Student: This site on a DUF1653 domain-containing protein from Emdodecavirus mixes glutamates with aromatic rings and valines. How does a nanobody satisfy the charges while covering the greasy parts?

The target is: MIKSYDEITPGYWYMFTSHRPGYTVVQVMIGAFGEWDGVKMVYTIGADEPHEIEVYVPEQFICEVPSPISL

The starting nanobody is: EVQLLESGGGLVQAGDSLRLSCAASGRTSSINIMGWFRQAPGKEREFVAAIVLDNDNTYYADSVKGRFTISRDNAKNTVYLQMNSLKPEDTAIYYCAADVSSIISIRRFRKNPDYWGQGTQVTVSS

In silico complex, binder last:
């Protein structure tokens, strides 16, 4: 079980959603500009903007997965 | 433009409970985070609690964990702060705050939220 944000490395992850059964794939990334420089961020698929990873709890992150765009 | 109105403050005894409410109005659909700060006399304003409205995840200052609970009304733009086991050091003006940023960040909310209420006094006597 993931217990800390440090365990959640940049890449693609299955993340459990609290609003419906199941998992979604999110992209974890490091911000590169302004106040977001060096900040761990999460993109949900189809989102216009990422959110800071602390919006989610560490336990929602299940496992890292291969990049879907590299297939 | 968002307006925030706190209510529920008052004078209580140590060990008592108190529930604060904050009603949001105006462009409320843009609100992504709501929460509470407090300021004791002679001290800086400090973060107390926050809730992310999209997923109901909650966040607390260490000094209030286990005693305070933030919640919200699903049908209304209202958040609550249930304060249990109150201590004299909880005496402060409590402010509701809201954030409307498209990038949701608890760290940024804790530093400088976009909107503030007028505050409600909570006094805990020993």
């Amino acid at each position: 079980m993931i217990k800390s944000y440090d365990e959640i490395t940049p890449g693609y992850w299955y993340m459990f959603t609290s609003h419906r059964p199941g998992y979604t794939v999110v992209q974890v990334m490091i911000g590169a500009f302004g106040e977001w420089d060096g900040v761990k961020m999460v993109y949900t698929i189809g989102a216009d903007e990422p959110h800071e990873i602390e919006v989610y709890v560490p336990e929602q992150f299940i496992c890292e997965v291969p990049s879907p765009i590299s297939l | 433009e968002v307006q925030l109105l706190e209510s529920g403050g008052g004078l209580v005894q140590a060990g008592d409970s108190l529930r604060l409410s904050c009603a949001a109005s105006g462009r409320t659909s843009s609100i992504n985070i709501m929460g509470w700060f407090r300021q004791a006399p002679g001290k800086e304003r400090e973060f107390v609690a926050a809730i992310v409205l999209d997923n109901d995840n909650t966040y607390y200052a260490d000094s209030v964990k286990g005693r305070f609970t933030i919640s919200r009304d699903n049908a209304k733009n209202t958040v609550y702060l249930q304060m249990n086991s109150l201590k004299p050091e909880d005496t402060a003006i409590y402010y509701c705050a809201a954030d409307v940023s498209s990038i949701i960040s608890i760290r940024r909310f804790r530093k400088n939220p976009d909107y503030w209420g007028q505050g409600t006094q909570v006094t805990v006597s020993s």

Tutor: It uses its CDR2 and CDR3 loops. Every structure and outcome here is computed, with the predicted interface judged rather than binding measured. Numbering runs sequentially along each chain, and each mutant is compared with the template, the best design so far.

Student: Binder Asn57 hydrogen-bonds to the target's Val55 backbone, while binder Ser105 touches target Trp36 and bonds to Glu52. True or false: N57F with S105N would boost predicted affinity.

Tutor: False; predicted affinity drops sharply, and no reliable pose emerges. Phenylalanine cannot make that side-chain hydrogen bond, but either replacement could be responsible.

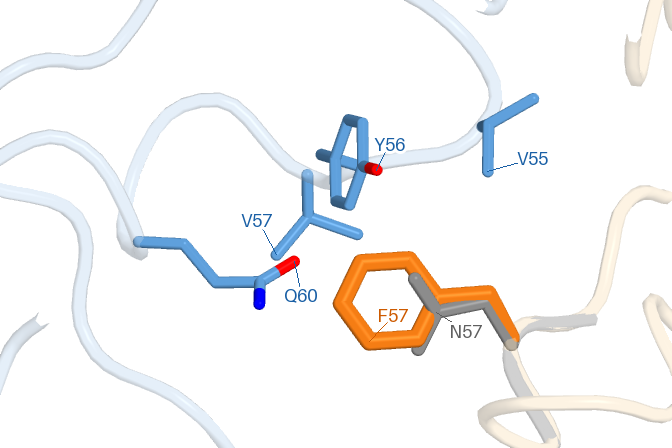
N57F beside target Val55 and Gln60, with the old side chain gray, the new one orange and target residues blue. The close-ups each come from a single predicted structure, whose polar contacts are dashed; some don't hold up in repeat predictions, and the text doesn't count them.

Student: Binder Ile104 rests against target His51 and Val55, and binder Arg107 forms a salt bridge with target Glu52. Does I104H with R107S do anything to binding?

Tutor: Yes, it strengthens predicted binding and becomes the template. His104 keeps the His51 contact and backbone bonds but leaves Val55. Ser107 hydrogen-bonds to target Glu52 and Glu54, and binder Ile106 gains a backbone bond to Glu52. A small hydroxyl may fit these carboxylates better than arginine, though neither replacement is isolated.

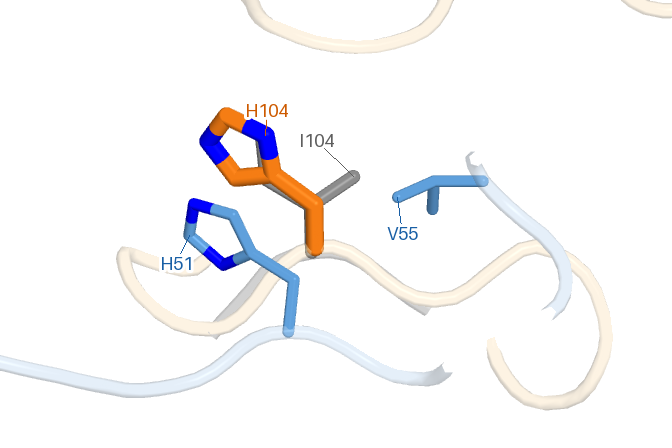
I104H beside target His51 and Val55.

Student: Binder Tyr59 bonds to the backbone of target Glu54 and Val55, and Ser107 has those two glutamates. Does the Y59M, S107D mutant hold on as well as before?

Tutor: No, it is predicted to hold far less well, with no dependable pose. Aspartate probably repels the glutamates, and losing the ring may cost packing.

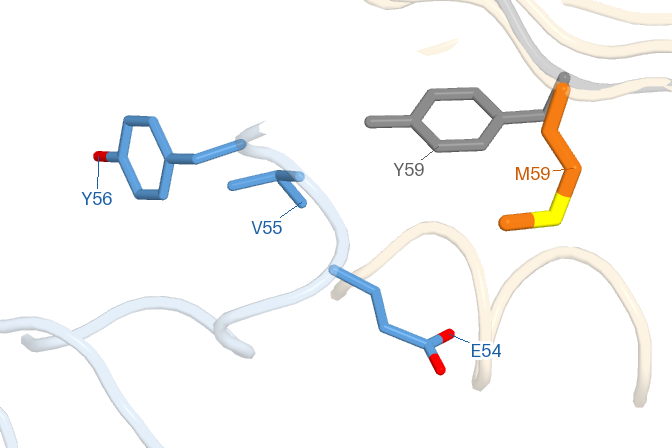
Y59M beside target Glu54, Val55 and Tyr56.

Student: Binder Ile103 nestles against target Phe33, Trp36 and Glu49, and binder His104 against target His51. After I103T and H104Y, does binding go down?

Tutor: Yes, predicted binding falls steeply, and the placement is uncertain. Threonine may cover the aromatic patch poorly, or tyrosine may be too bulky.

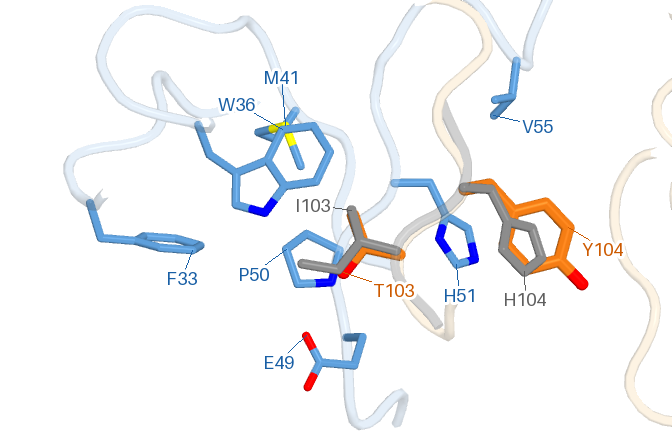
I103T and H104Y near target Phe33, Trp36 and His51.

Student: Binder Asp54 makes a backbone hydrogen bond to target His19, and Ile103 covers that aromatic patch. Is the binder worse than the template after D54S and I103K?

Tutor: Yes, far worse in the prediction, with no settled pose. Lysine's charge may suit the rings badly despite nearby Glu49, though serine could contribute.

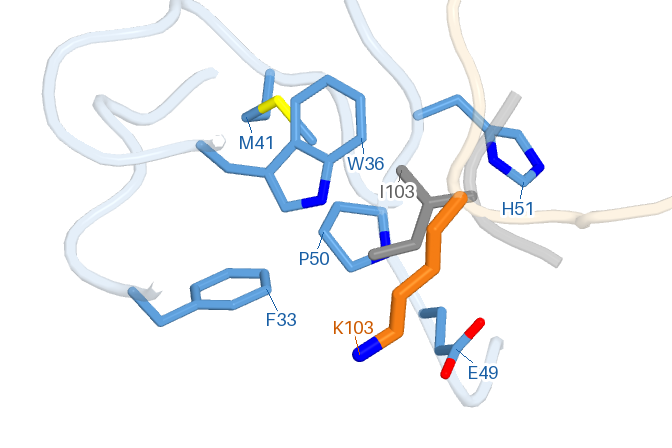
I103K near target Phe33, Trp36 and Glu49.

Student: Binder Asn55 hydrogen-bonds to target Ser18 and Val55, and binder Ser102 to target Glu49. True or false: N55D with S102R would boost affinity.

Tutor: True, predicted affinity goes up, and both are carried forward. Asp55 bonds to target Ser18 and Gln60, while Arg102 lies against Glu49 and forms a salt bridge. Binder Asp54 loses its His19 bond. Better matched polar partners plausibly outweigh that loss, but the credit cannot be divided.

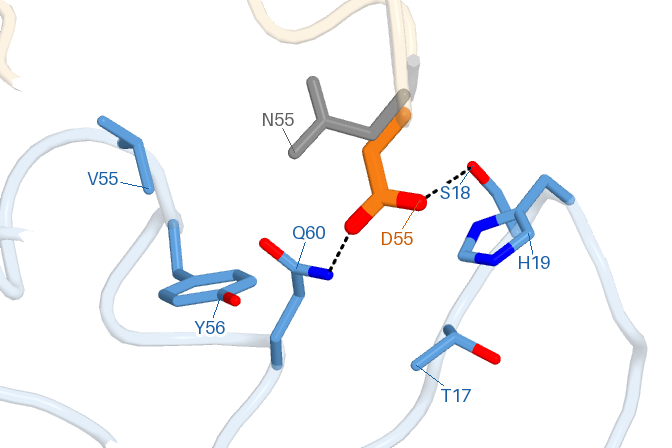
N55D near target Ser18, His19 and Gln60.

Student: Binder Ser107 bonds to target Glu52 and Glu54, and binder Arg108 leans on target Trp36. Does S107K with R108E affect binding at all?

Tutor: Yes, it greatly weakens predicted binding, leaving no trustworthy pose. Lysine may not fit where serine does, and glutamate brings negative charge to an acidic surface.

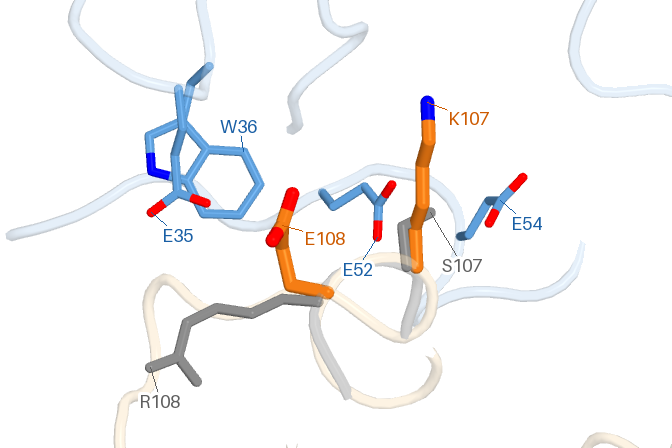
S107K and R108E near target Glu35, Trp36, Glu52 and Glu54.

Student: Binder Asp54 now only grazes target His19, while binder Tyr59 bonds to and covers target Glu54 and Val55. Does the D54M, Y59F mutant hold on as well?

Tutor: No, its modelled hold is much weaker. It loses a charge and a hydroxyl together, and without a credible pose the contacts cannot say which matters.

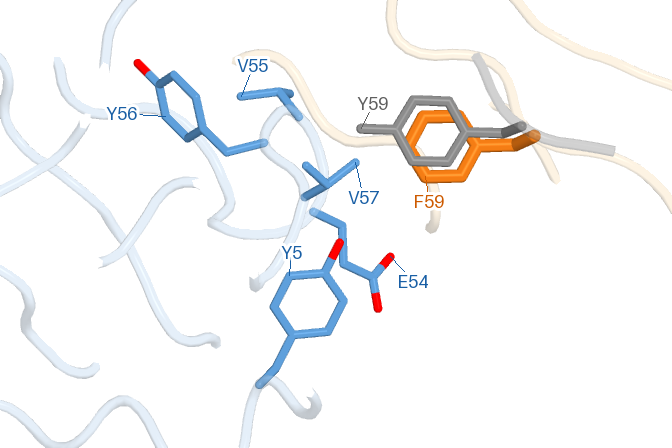
Y59F beside target Glu54 and Val55.

Student: With binder Asp54 skimming target His19 and binder Ser105 meeting target Trp36 and Glu52, does binding go down after D54Y and S105A?

Tutor: Yes, computed binding drops a long way, and no clear arrangement appears. Alanine cannot keep serine's bond to Glu52, and tyrosine may crowd the interface.

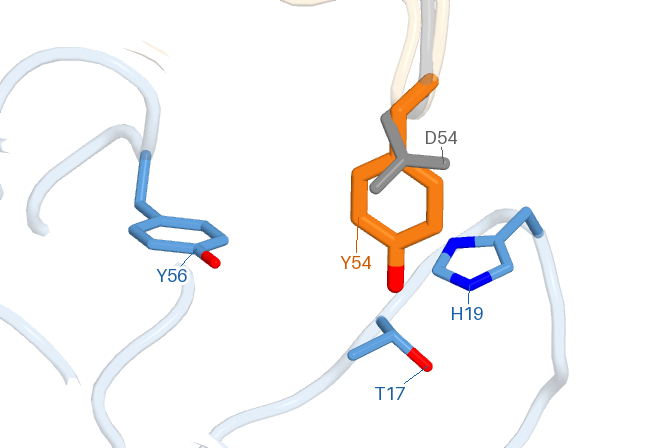
D54Y near target Thr17, His19 and Tyr56.

Student: Binder Asp55 bonds to target Ser18 and Gln60; binder Asn57 bonds to target Val55 and Gln60 and touches Val57. Is the binder worse after D55K and N57M?

Tutor: Yes, it is predicted to bind far worse and cannot be placed reliably. Reversing a charge and removing an amide probably dismantles the network around Gln60.

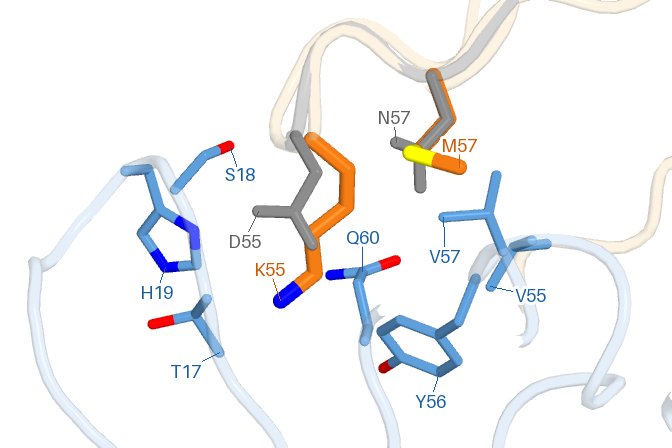
D55K and N57M near target Ser18, Val55 and Gln60.

Student: Binder Asn57 and Tyr59 both bond to the target's Val55 backbone. True or false: N57R with Y59R would boost affinity.

Tutor: False; expected affinity plunges, with no convincing pose. Two long cations presumably fit this stretch poorly, however acidic the site is overall.

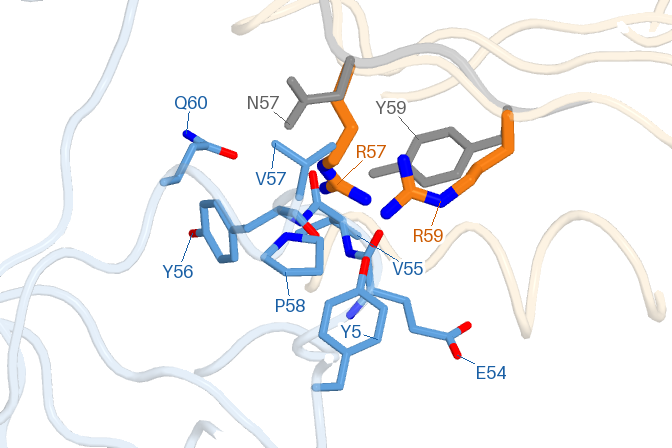
N57R and Y59R near target Glu54, Val55 and Gln60.

Student: Binder Asp55 bonds to target Ser18 and Gln60, and binder Arg102 pairs with target Glu49. Does D55T with R102Q do anything to binding?

Tutor: Yes, it weakens predicted binding. Thr55 rests on target Tyr56 without those hydrogen bonds, and Gln102 only brushes target Glu49 and His51. The lost polar contacts are the likely cost.

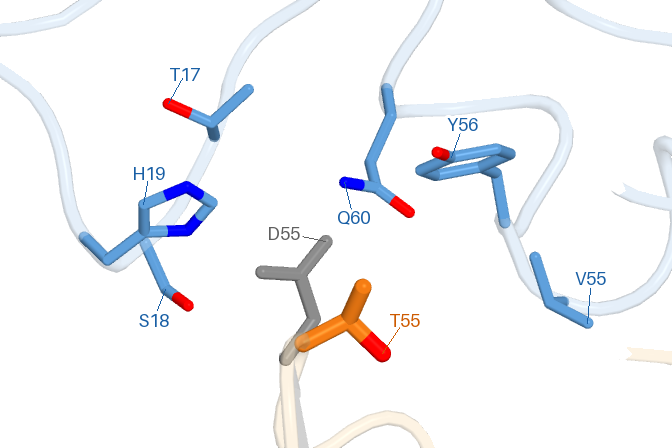
D55T near target Ser18, Tyr56 and Gln60.

Student: Binder Asp54 hardly reaches target His19, whereas binder Asn57 bonds to target Val55 and Gln60. Does the D54A, N57F mutant still hold on as well?

Tutor: No, its predicted hold is far poorer and its pose unresolved. Every mutant replacing Asn57 has fared badly, suggesting that the amide matters, although each carries a second replacement.

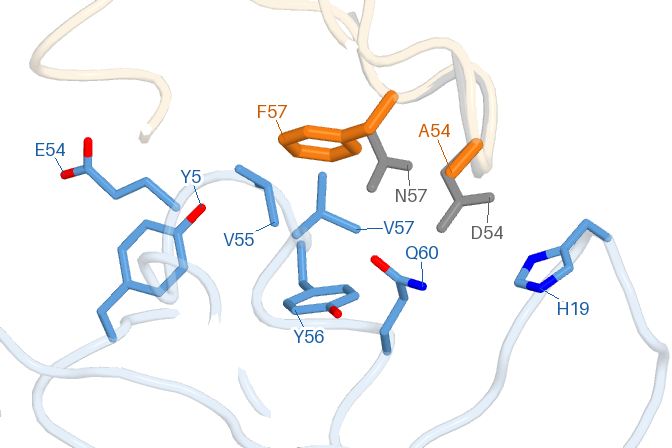
N57F and D54A near target His19, Val55 and Gln60.

Student: Binder Ile103 and Arg108 both press against target Trp36. After I103L and R108L, does binding go down?

Tutor: Yes, predicted binding falls heavily, with no firm pose. Greasiness alone seems insufficient there; isoleucine's shape or arginine's reach and charge may matter.

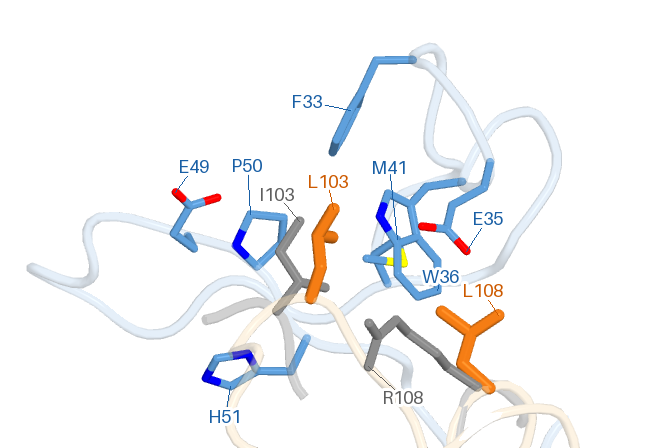
I103L and R108L near target Phe33, Glu35 and Trp36.

Student: Binder Tyr59 covers target Glu54 and Val55, and binder Arg108 covers target Trp36. Is the binder worse after Y59V and R108N?

Tutor: Yes, it is modelled to bind much worse, and its position is unclear. Both shorter side chains may fall short of their partners.

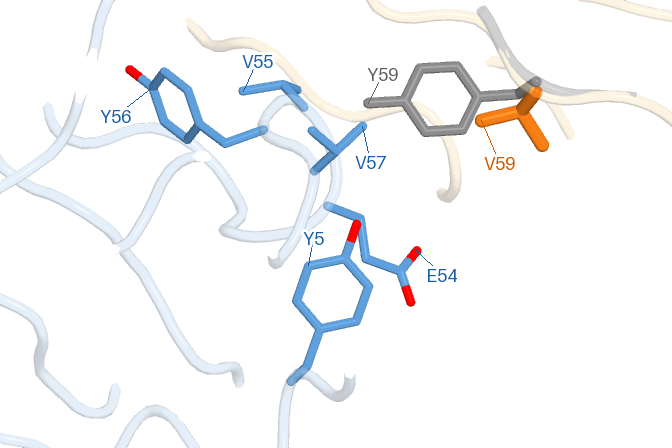
Y59V beside target Glu54 and Val55.

Student: Binder Leu53 has no consistent target contact, and binder Tyr59 bonds to the backbone of target Glu54 and Val55. True or false: L53P with Y59F would boost affinity.

Tutor: True, predicted affinity rises, making this the template. Phe59 keeps the packing without the hydrogen bonds. Binder Asp54 gains contact with target Val55 and Tyr56, and binder Asp55 with target His19. Binder Val52 and Ile106 stop packing against target Val55, as does binder Asn57 against target Val57.

Proline may reshape the loop. The hydroxyl is dispensable here, so the earlier D54M, Y59F mutant may suffer from its methionine or from lacking this proline.

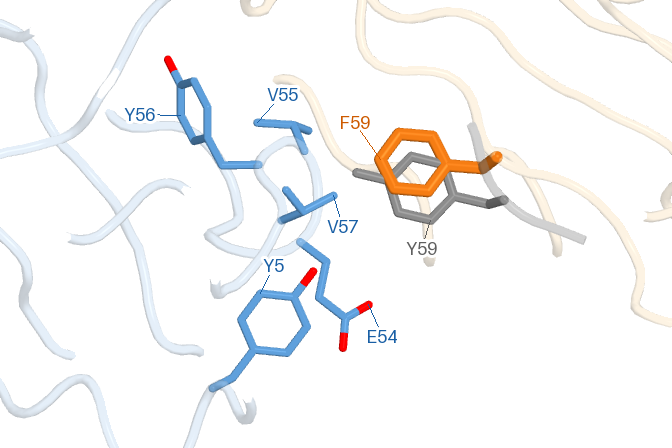
Y59F beside target Glu54, Val55 and Tyr56.

Student: Binder Ile103 sits on target Phe33, Trp36 and Glu49; binder Ile106 touches target Glu54 and bonds through its backbone to Glu52. Does I103M with I106N change binding?

Tutor: Yes, it severely weakens predicted binding, giving no secure pose. Flexible methionine or polar asparagine may lose the fit that isoleucine provides.

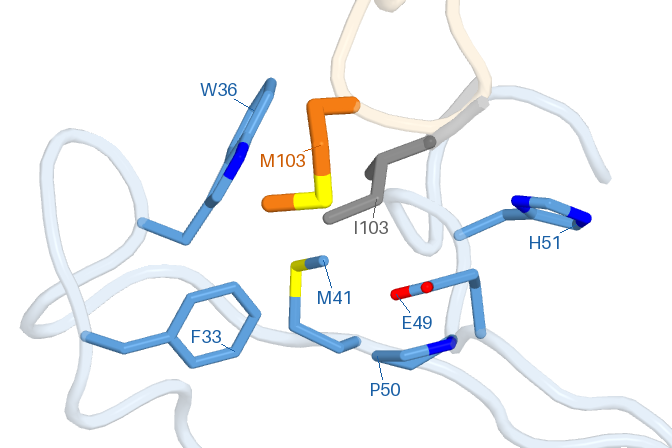
I103M near target Phe33, Trp36 and Glu49.

Student: Which design is best overall?

Tutor: The one carrying L53P, N55D, Y59F, S102R, I104H and R107S. It is predicted to bind far better than the start, with moderate confidence in its interface.

Its sequence is: EVQLLESGGGLVQAGDSLRLSCAASGRTSSINIMGWFRQAPGKEREFVAAIVPDDDNTFYADSVKGRFTISRDNAKNTVYLQMNSLKPEDTAIYYCAADVSRIHSISRFRKNPDYWGQGTQVTVSS

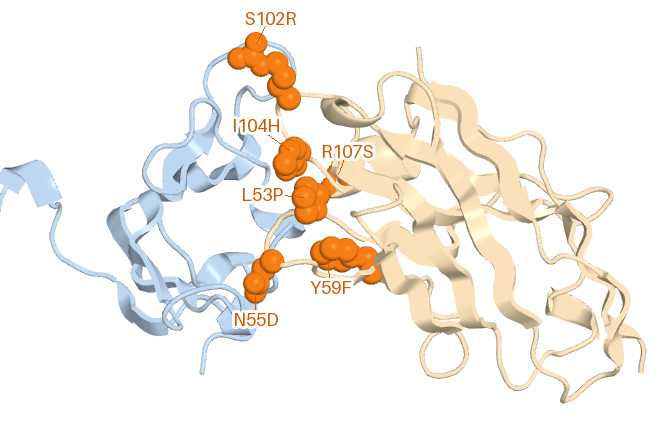
The whole final complex, with the target pale blue, the binder pale orange and side chains that differ from the start as orange spheres.

Student: So what does this target want from a binder?

Tutor: In the binder's CDR3, the predictions favor arginine at 102 for target Glu49, but small hydroxyls at 105 and 107 around target Glu52 and Glu54. They favor isoleucine at 103 on target Phe33 and Trp36, and arginine at 108, which lies on Trp36 and pairs with target Glu35 in the final design. Binder His104 and Ile106 add packing and backbone bonds along the target from His51 to Glu54.

In CDR2, they favor proline at 53, aspartate at 54, aspartate at 55 for target Ser18, His19 and Gln60, asparagine at 57 for target Val55 and Gln60, and an aromatic ring at 59 over target Glu54 and Val55.

They argue against acids at binder positions 107 and 108, cations at 55, 57 and 59, and even conservative swaps at 103. Since all replacements come in pairs, each single-position preference remains an inference.